# Fitting a minibinder to an acidic face of CdiI

An acidic protein surface is an awkward thing to grip. Its carboxylates are comfortable in water, and a partner that covers them must offer salt bridges or hydrogen bonds in return. The site on this CdiI immunity protein domain-containing protein, from Pseudomonadaceae, posed that problem, with glutamates and aspartates scattered among tyrosines, histidines and a few greasy side chains. All structures and binding effects here were computed rather than measured, and they may be mistaken.

Target: MGVLEVCLDVLEIRNWISEKLMLIRSDISKEAFSDISHYMTHGEYEMAFEYLLLEVMDLKLNEKFIDGEVVEIAVCLGLDRDYHYDENFWQRLSSIWGRILYEVAES

Starting minibinder: MNLDDEEDRLLFIKQVHKHAGSMLYNLKKAGISKKNLSEDEKIEILRKGMNKALKDYGLESASDEVFRMAFDYVFVD

Predicted starting complex, target first:
């Protein structure tokens, strides 16, 4: 964190996604769970992460992800400057997460 | 990019997966589950994804074997 170019380890990102996927497993469809899991087993974590967070934002599950690492992981995966599913992903994520983290800090 | 090379072929198939995955995601958002797609619809989606990947790498075509490998990669868990 002392350098702007330092990113989380790939293993840490994989573990983070796996934990959060299990956290919302009962809230998402079997198809969504299967799709994200498919990307995880193929090592395509940027696809898995974007899909996961789109499910979270679309289903209004943001409160289960009061976690300071969401934006940092997105940047590490290049999702601040590219996308795979939704051209508005970064705009949505950064806006929503900025609001959530601000509200937590105020509480 | 040489599709006879195993490492290059995997990179190519991953690129096909990205393009096909984007199309499948958009269908899901429109209420169309990939499990309800006909075989012809799946083939069309993969063909479109493969065409985009071919353009990404400046390739003209891929063999039926590569197409089947990519199809399995995208649609078979």
């Amino acid at each position: 964190m002392g350098v702007l170019e330092v990113c989380l380890d790939v293993l840490e990102i994989r573990n983070w996604i796996s934990e959060k996927l299990m956290l919302i497993r009962s809230d998402i469809s079997k198809e969504a769970f299967s799709d994200i899991s498919h990307y995880m087993t193929h090592g395509e974590y940027e696809m898995a992460f974007e899909y996961l967070l789109l499910e979270v934002m679309d289903l209004k599950l943001n409160e289960k992800f009061i976690d300071g690492e969401v934006v940092e992981i997105a940047v590490c995966l290049g999702l601040d400057r590219d996308y795979h599913y939704d051209e508005n992903f970064w705009q949505r994520l950064s806006s929503i997460w900025g609001r959530i983290l601000y509200e937590v800090a105020e509480s | 990019m040489n599709l006879d090379d195993e490492e290059d072929r995997l990179l190519f198939i991953k690129q096909v997966h990205k393009h096909a995955g984007s199309m499948l995601y958009n269908l899901k958002k429109a209420g169309i589950s990939k499990k309800n797609l006909s075989e012809d619809e799946k083939i069309e989606i993969l063909r479109k994804g493969m065409n985009k990947a071919l353009k990404d790498y400046g390739l003209e075509s891929a063999s039926d074997e590569v197409f089947r490998m990519a199809f399995d990669y995208v649609f078979v868990d």

The 77-residue binder met the site mainly through its first helix, with help from the following loop and helix 3. A script chose the swaps, always in the binder, and each mutant was built on the running best and compared with it.

## Along the first helix

The first mutant combined K14G, Y25I and S33N, and its predicted binding was far weaker. In the starting design, binder K14 had rested against target E44, Y25 had nestled among target Y51, L54 and Y85, and loop residue S33 had hydrogen-bonded to target E31. The mutant could not be placed reliably, and no single swap could be blamed.

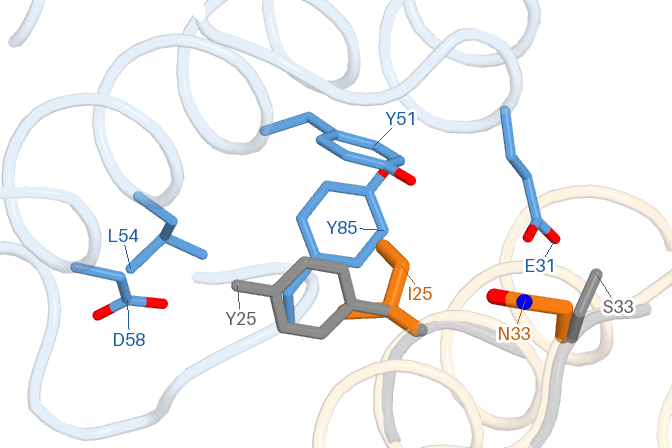
Y25I and S33N laid onto the earlier pose near target E31, Y51, L54 and Y85, with old side chains gray, new ones orange and target residues blue. These views use one predicted model apiece and draw its polar contacts as dashes; only those that persist from model to model count as bonds in the text.

K18N with Y25L was much less likely to bind, by the model, and again had no dependable pose. Asparagine shortened a side chain that had lain against target M47 and H84, while leucine kept position 25 greasy but gave up the broad ring.

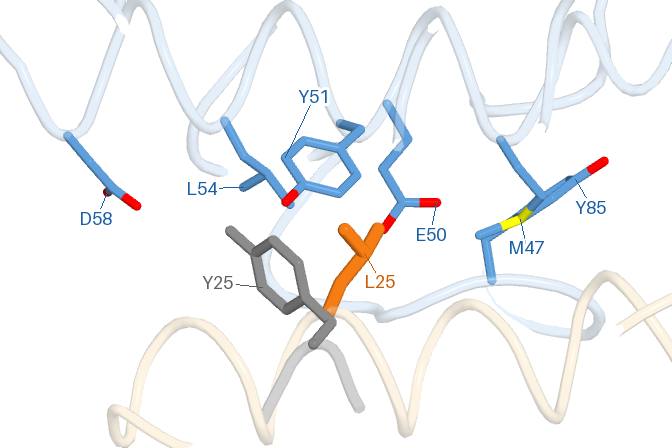
Y25L beside target Y51, L54 and Y85.

Y25D alone lowered predicted affinity and left the binding pose uncertain. Aspartate was probably a poor substitute for a ring among the target's two tyrosines and leucine. With three replacements tried, only the original tyrosine had held a convincing pose.

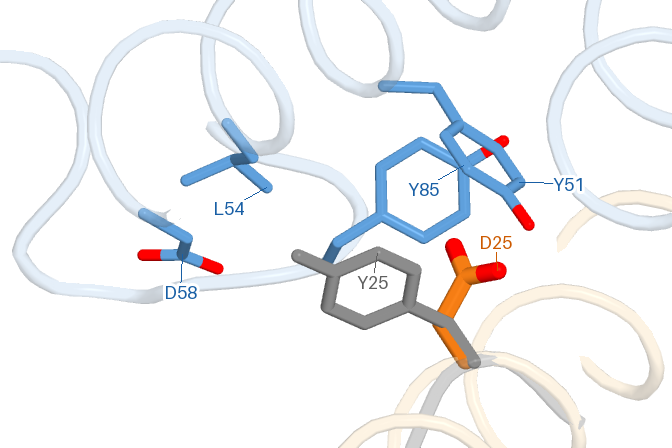
Y25D laid onto the earlier pose, near target Y51, L54, D58 and Y85.

K14D made little difference to predicted binding. The aspartate put a negative charge close to target E44, while binder K28 picked up contact with target E31. Like charges repel, so the tolerance suggested that position 14 contributed little.

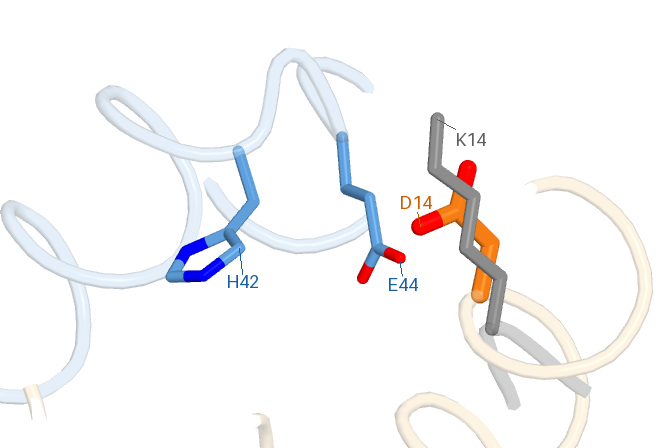
K14D near target H42 and E44.

Together, G21D, S22D and K28Q were expected to hurt badly, and no trustworthy complex emerged. In helix 1, G21 had just grazed target Y39 and Y85, S22 had hydrogen-bonded to the backbone of target H84, and K28 had lain on target Y51 while pairing with E55. Adding two acids and removing a base plausibly suited this acidic face poorly.

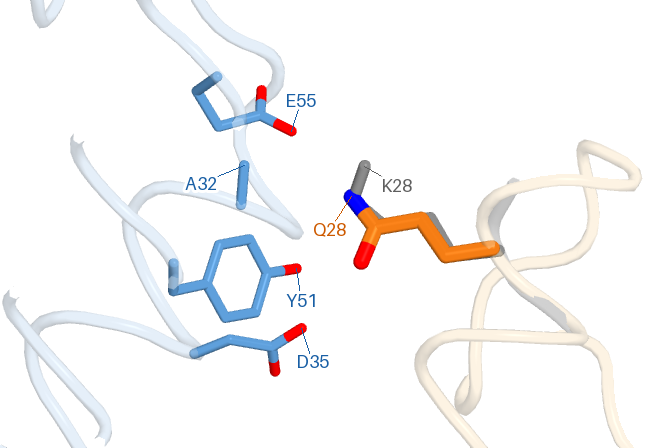
K28Q laid onto the earlier pose, near target D35, Y51 and E55.

A mutant carrying K14R, K18G and Y73F came out about level by the score. R14 formed a salt bridge with target E44 and a hydrogen bond to the backbone of target H42, but G18 nearly lost touch with target M47 and H84. On helix 3, F73 still leaned on target H42, without the earlier backbone bond to H38. Gains and losses may have cancelled.

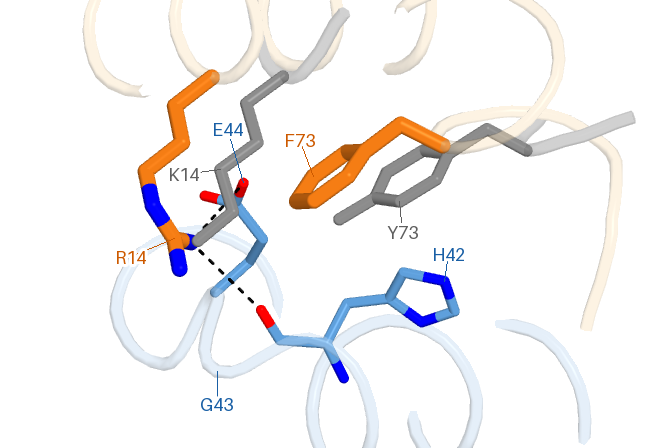
Y73F and K14R near target H42, G43 and E44.

With K18R, predicted affinity was higher. Arginine kept the lysine's packing against target M47 and H84 and added salt bridges to target E44 and E46, probably because its broad guanidinium group could reach both acids. This mutant became the running best.

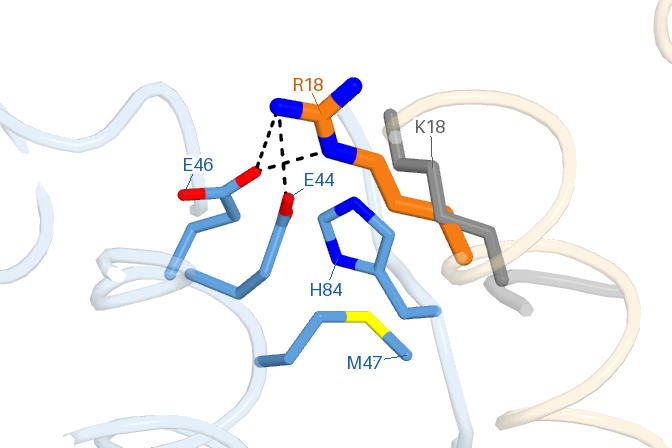
K18R among target E44, E46, M47 and H84.

## The middle of the face and the helices behind it

K28R, E44D and D77N strengthened predicted binding. R28 kept the salt bridge to target E55 and the packing on target E31 and Y51, trading contact with A32 for a hydrogen bond to Y51. The binder's own residue 44, on helix 2, had no lasting target contact before or after. At the binder's tail, N77 gave up a hydrogen bond to target H38, while binder H17 gained one. The arginine was a plausible contributor but was not tested alone, and all three swaps were carried forward.

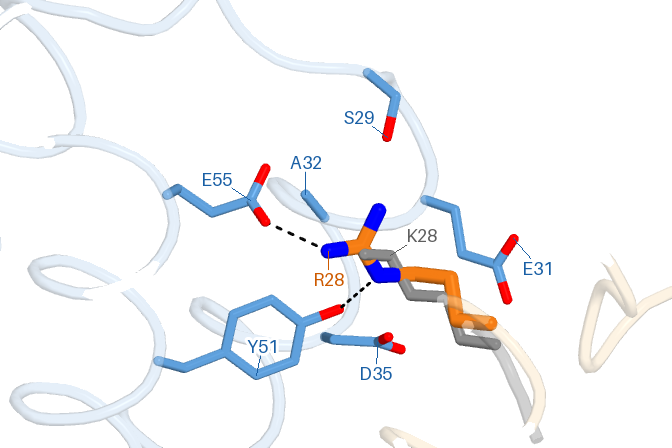
K28R near target E31, A32, Y51 and E55.

G21M made the design far less likely to bind, by the model, with no credible pose. The glycine had sat just within reach of target Y39, M47 and Y85. Its sparse contacts apparently marked a tight fit, with no room for methionine or, perhaps, the earlier aspartate.

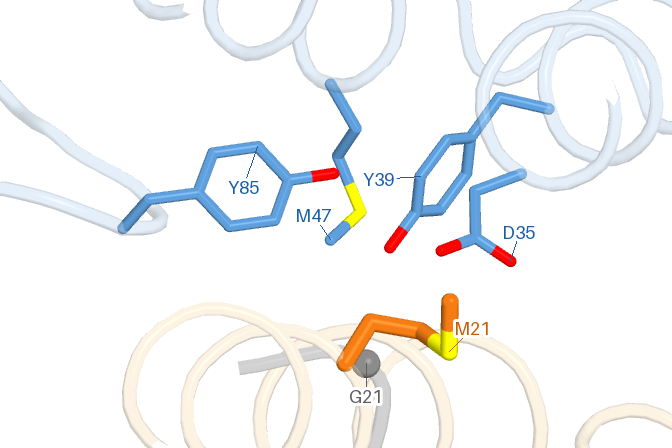
G21M facing target D35, Y39, M47 and Y85.

Predicted affinity held roughly steady with L27A, I32V and K55A. None of these positions, in helix 1, the loop and helix 2, touched the target consistently in either form. Elsewhere, binder K14 and R18 gained salt bridges to target E44 as H17 let go of it, and binder K34 lost its bridge to target D35.

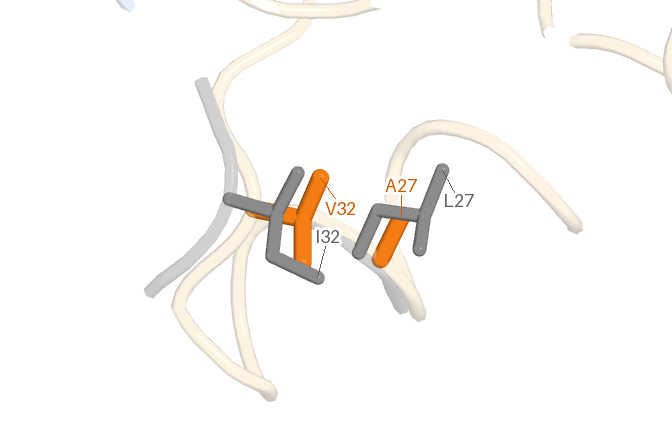
L27A and I32V, with no target residue close enough to draw.

The set of S22K, E41Q and M69E was inferior by the score. K22 only brushed target Y83, H84 and Y85, forfeiting serine's hydrogen bond to the H84 backbone, and binder H17 lost its bond to target H38. Binder positions 41 and 69 stayed off the interface, making S22K the likeliest cause, though effects on the fold could not be excluded.

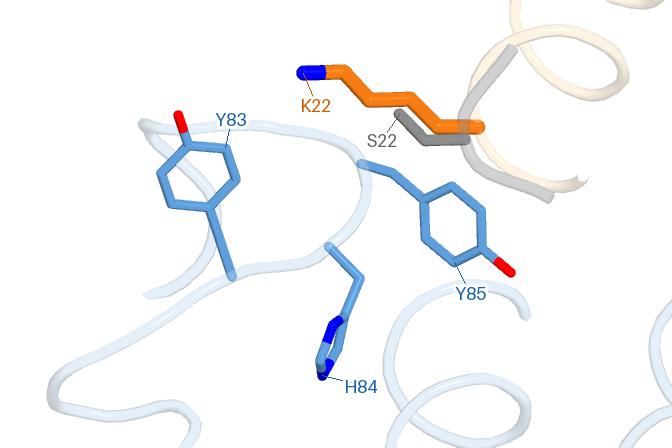
S22K beside target Y83, H84 and Y85.

## Around the target's histidines

K55A with V74I left predicted binding essentially unchanged. A55 made no regular target contact, and I74, on helix 3, kept valine's hydrogen bond to target H38, which ran through the binder's backbone. Binder H17 lost its own bond to that histidine at no evident cost.

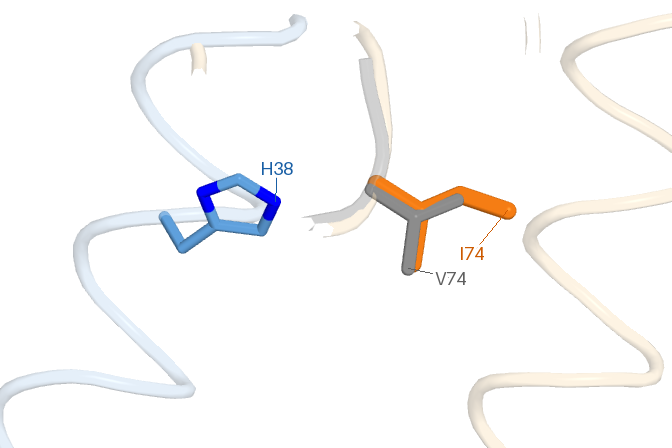
V74I next to target H38.

V16A and Y57F were expected to help. Neither position, on helices 1 and 2, engaged the target steadily before or after, although binder Y73 gained a hydrogen bond to the backbone of target H42. The contacts explained little, and a subtle repacking of the binder was only a guess. Both swaps joined the running best.

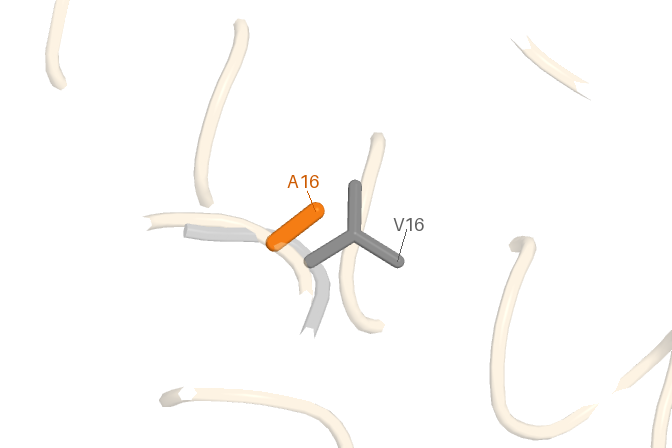
V16A, with no target residue within drawing range.

Combining S22P, K34L and Y73F gave weaker predicted binding. P22 touched target H84 but could not donate serine's hydrogen bond, and proline also strains helices. L34 kept its backbone bond to target E31 but lost the salt bridge to target D35. F73 stayed on target H42, yet lacked the hydroxyl to bond to that residue's backbone. Any of these could have mattered.

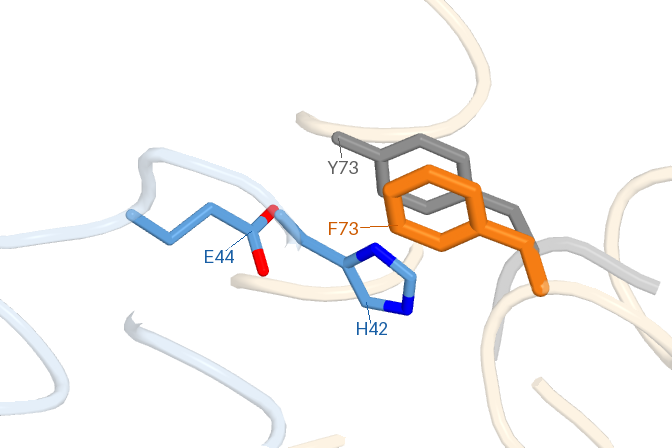
Y73F near target H42 and E44.

V74S lowered predicted affinity. The backbone bond to target H38 disappeared, and binder K14, H17 and Y73 each lost a contact with target H42. A branched, greasy side chain may have been needed to hold this end of the binder in shape.

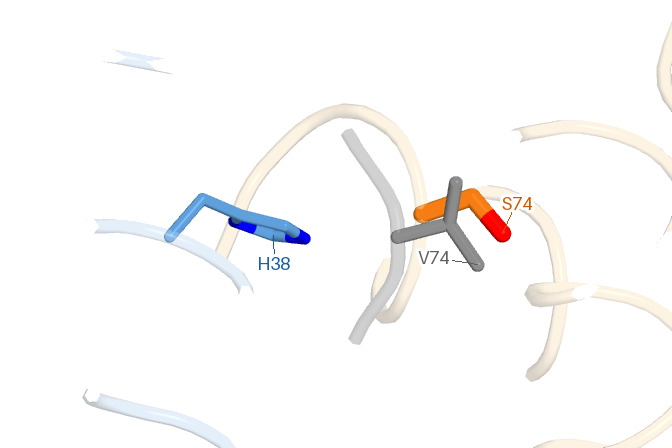
V74S next to target H38.

Pairing S22K with V74I was expected to hurt. I74 retained its bond to target H38, but K22 again lost the one to the target H84 backbone, and binder H17 shed contacts with target H38 and H42. Since V74I had been tolerated earlier, suspicion again fell on the lysine.

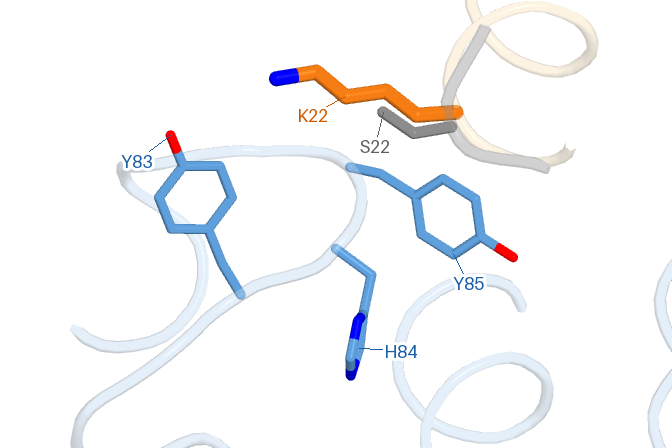
S22K near target Y83, H84 and Y85.

A20V, K35D and V74I proved superior by the score and were kept. Binder positions 20, in helix 1, and 35, in the loop, had no persistent target contact before or after. I74 now only skimmed target H38, and binder Y73 lost its bond to the target H42 backbone, so the contacts did not account for the gain.

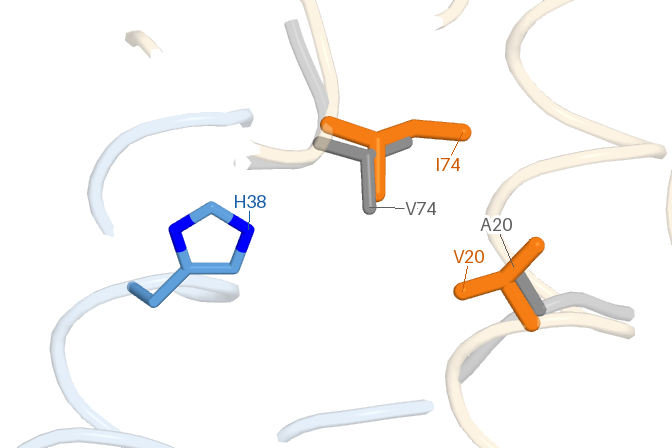
V74I and A20V, with target H38.

## The whole interface

That mutant was the best overall, with a confidently modelled interface and far stronger predicted binding than the start. It carried V16A, K18R, A20V, K28R, K35D, E44D, Y57F, V74I and D77N.

Final minibinder: MNLDDEEDRLLFIKQAHRHVGSMLYNLRKAGISKDNLSEDEKIDILRKGMNKALKDFGLESASDEVFRMAFDYIFVN

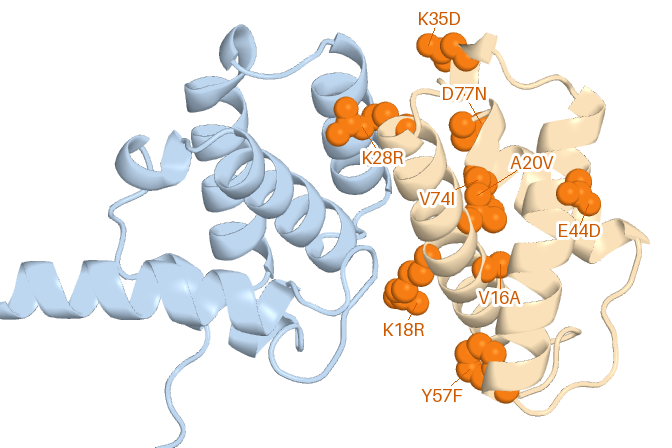
The final complex, with the target pale blue, the binder pale orange and side chains that differ from the start as orange spheres.

The predictions favored a first helix with tyrosine at 25 against target Y51, L54 and Y85, and long cations reaching the acids. Arginine at binder 18, pairing with target E46, had the clearest support. Arginine at 28 and the untested K29 covered target E55 and D58, while position 14 tolerated either charge.

The favored polar contacts came from binder S22 to the target H84 backbone, H17 to target H38 and E44, and S33 and K34 to target E31 and D35. On helix 3, the model favored an aromatic ring at 73 against target H42, and valine or isoleucine at 74. It argued against bulk in place of G21, an acid at 25 and serine at 74. Less directly, it also discouraged aliphatic replacements for Y25 and trading S22 for lysine, proline or aspartate.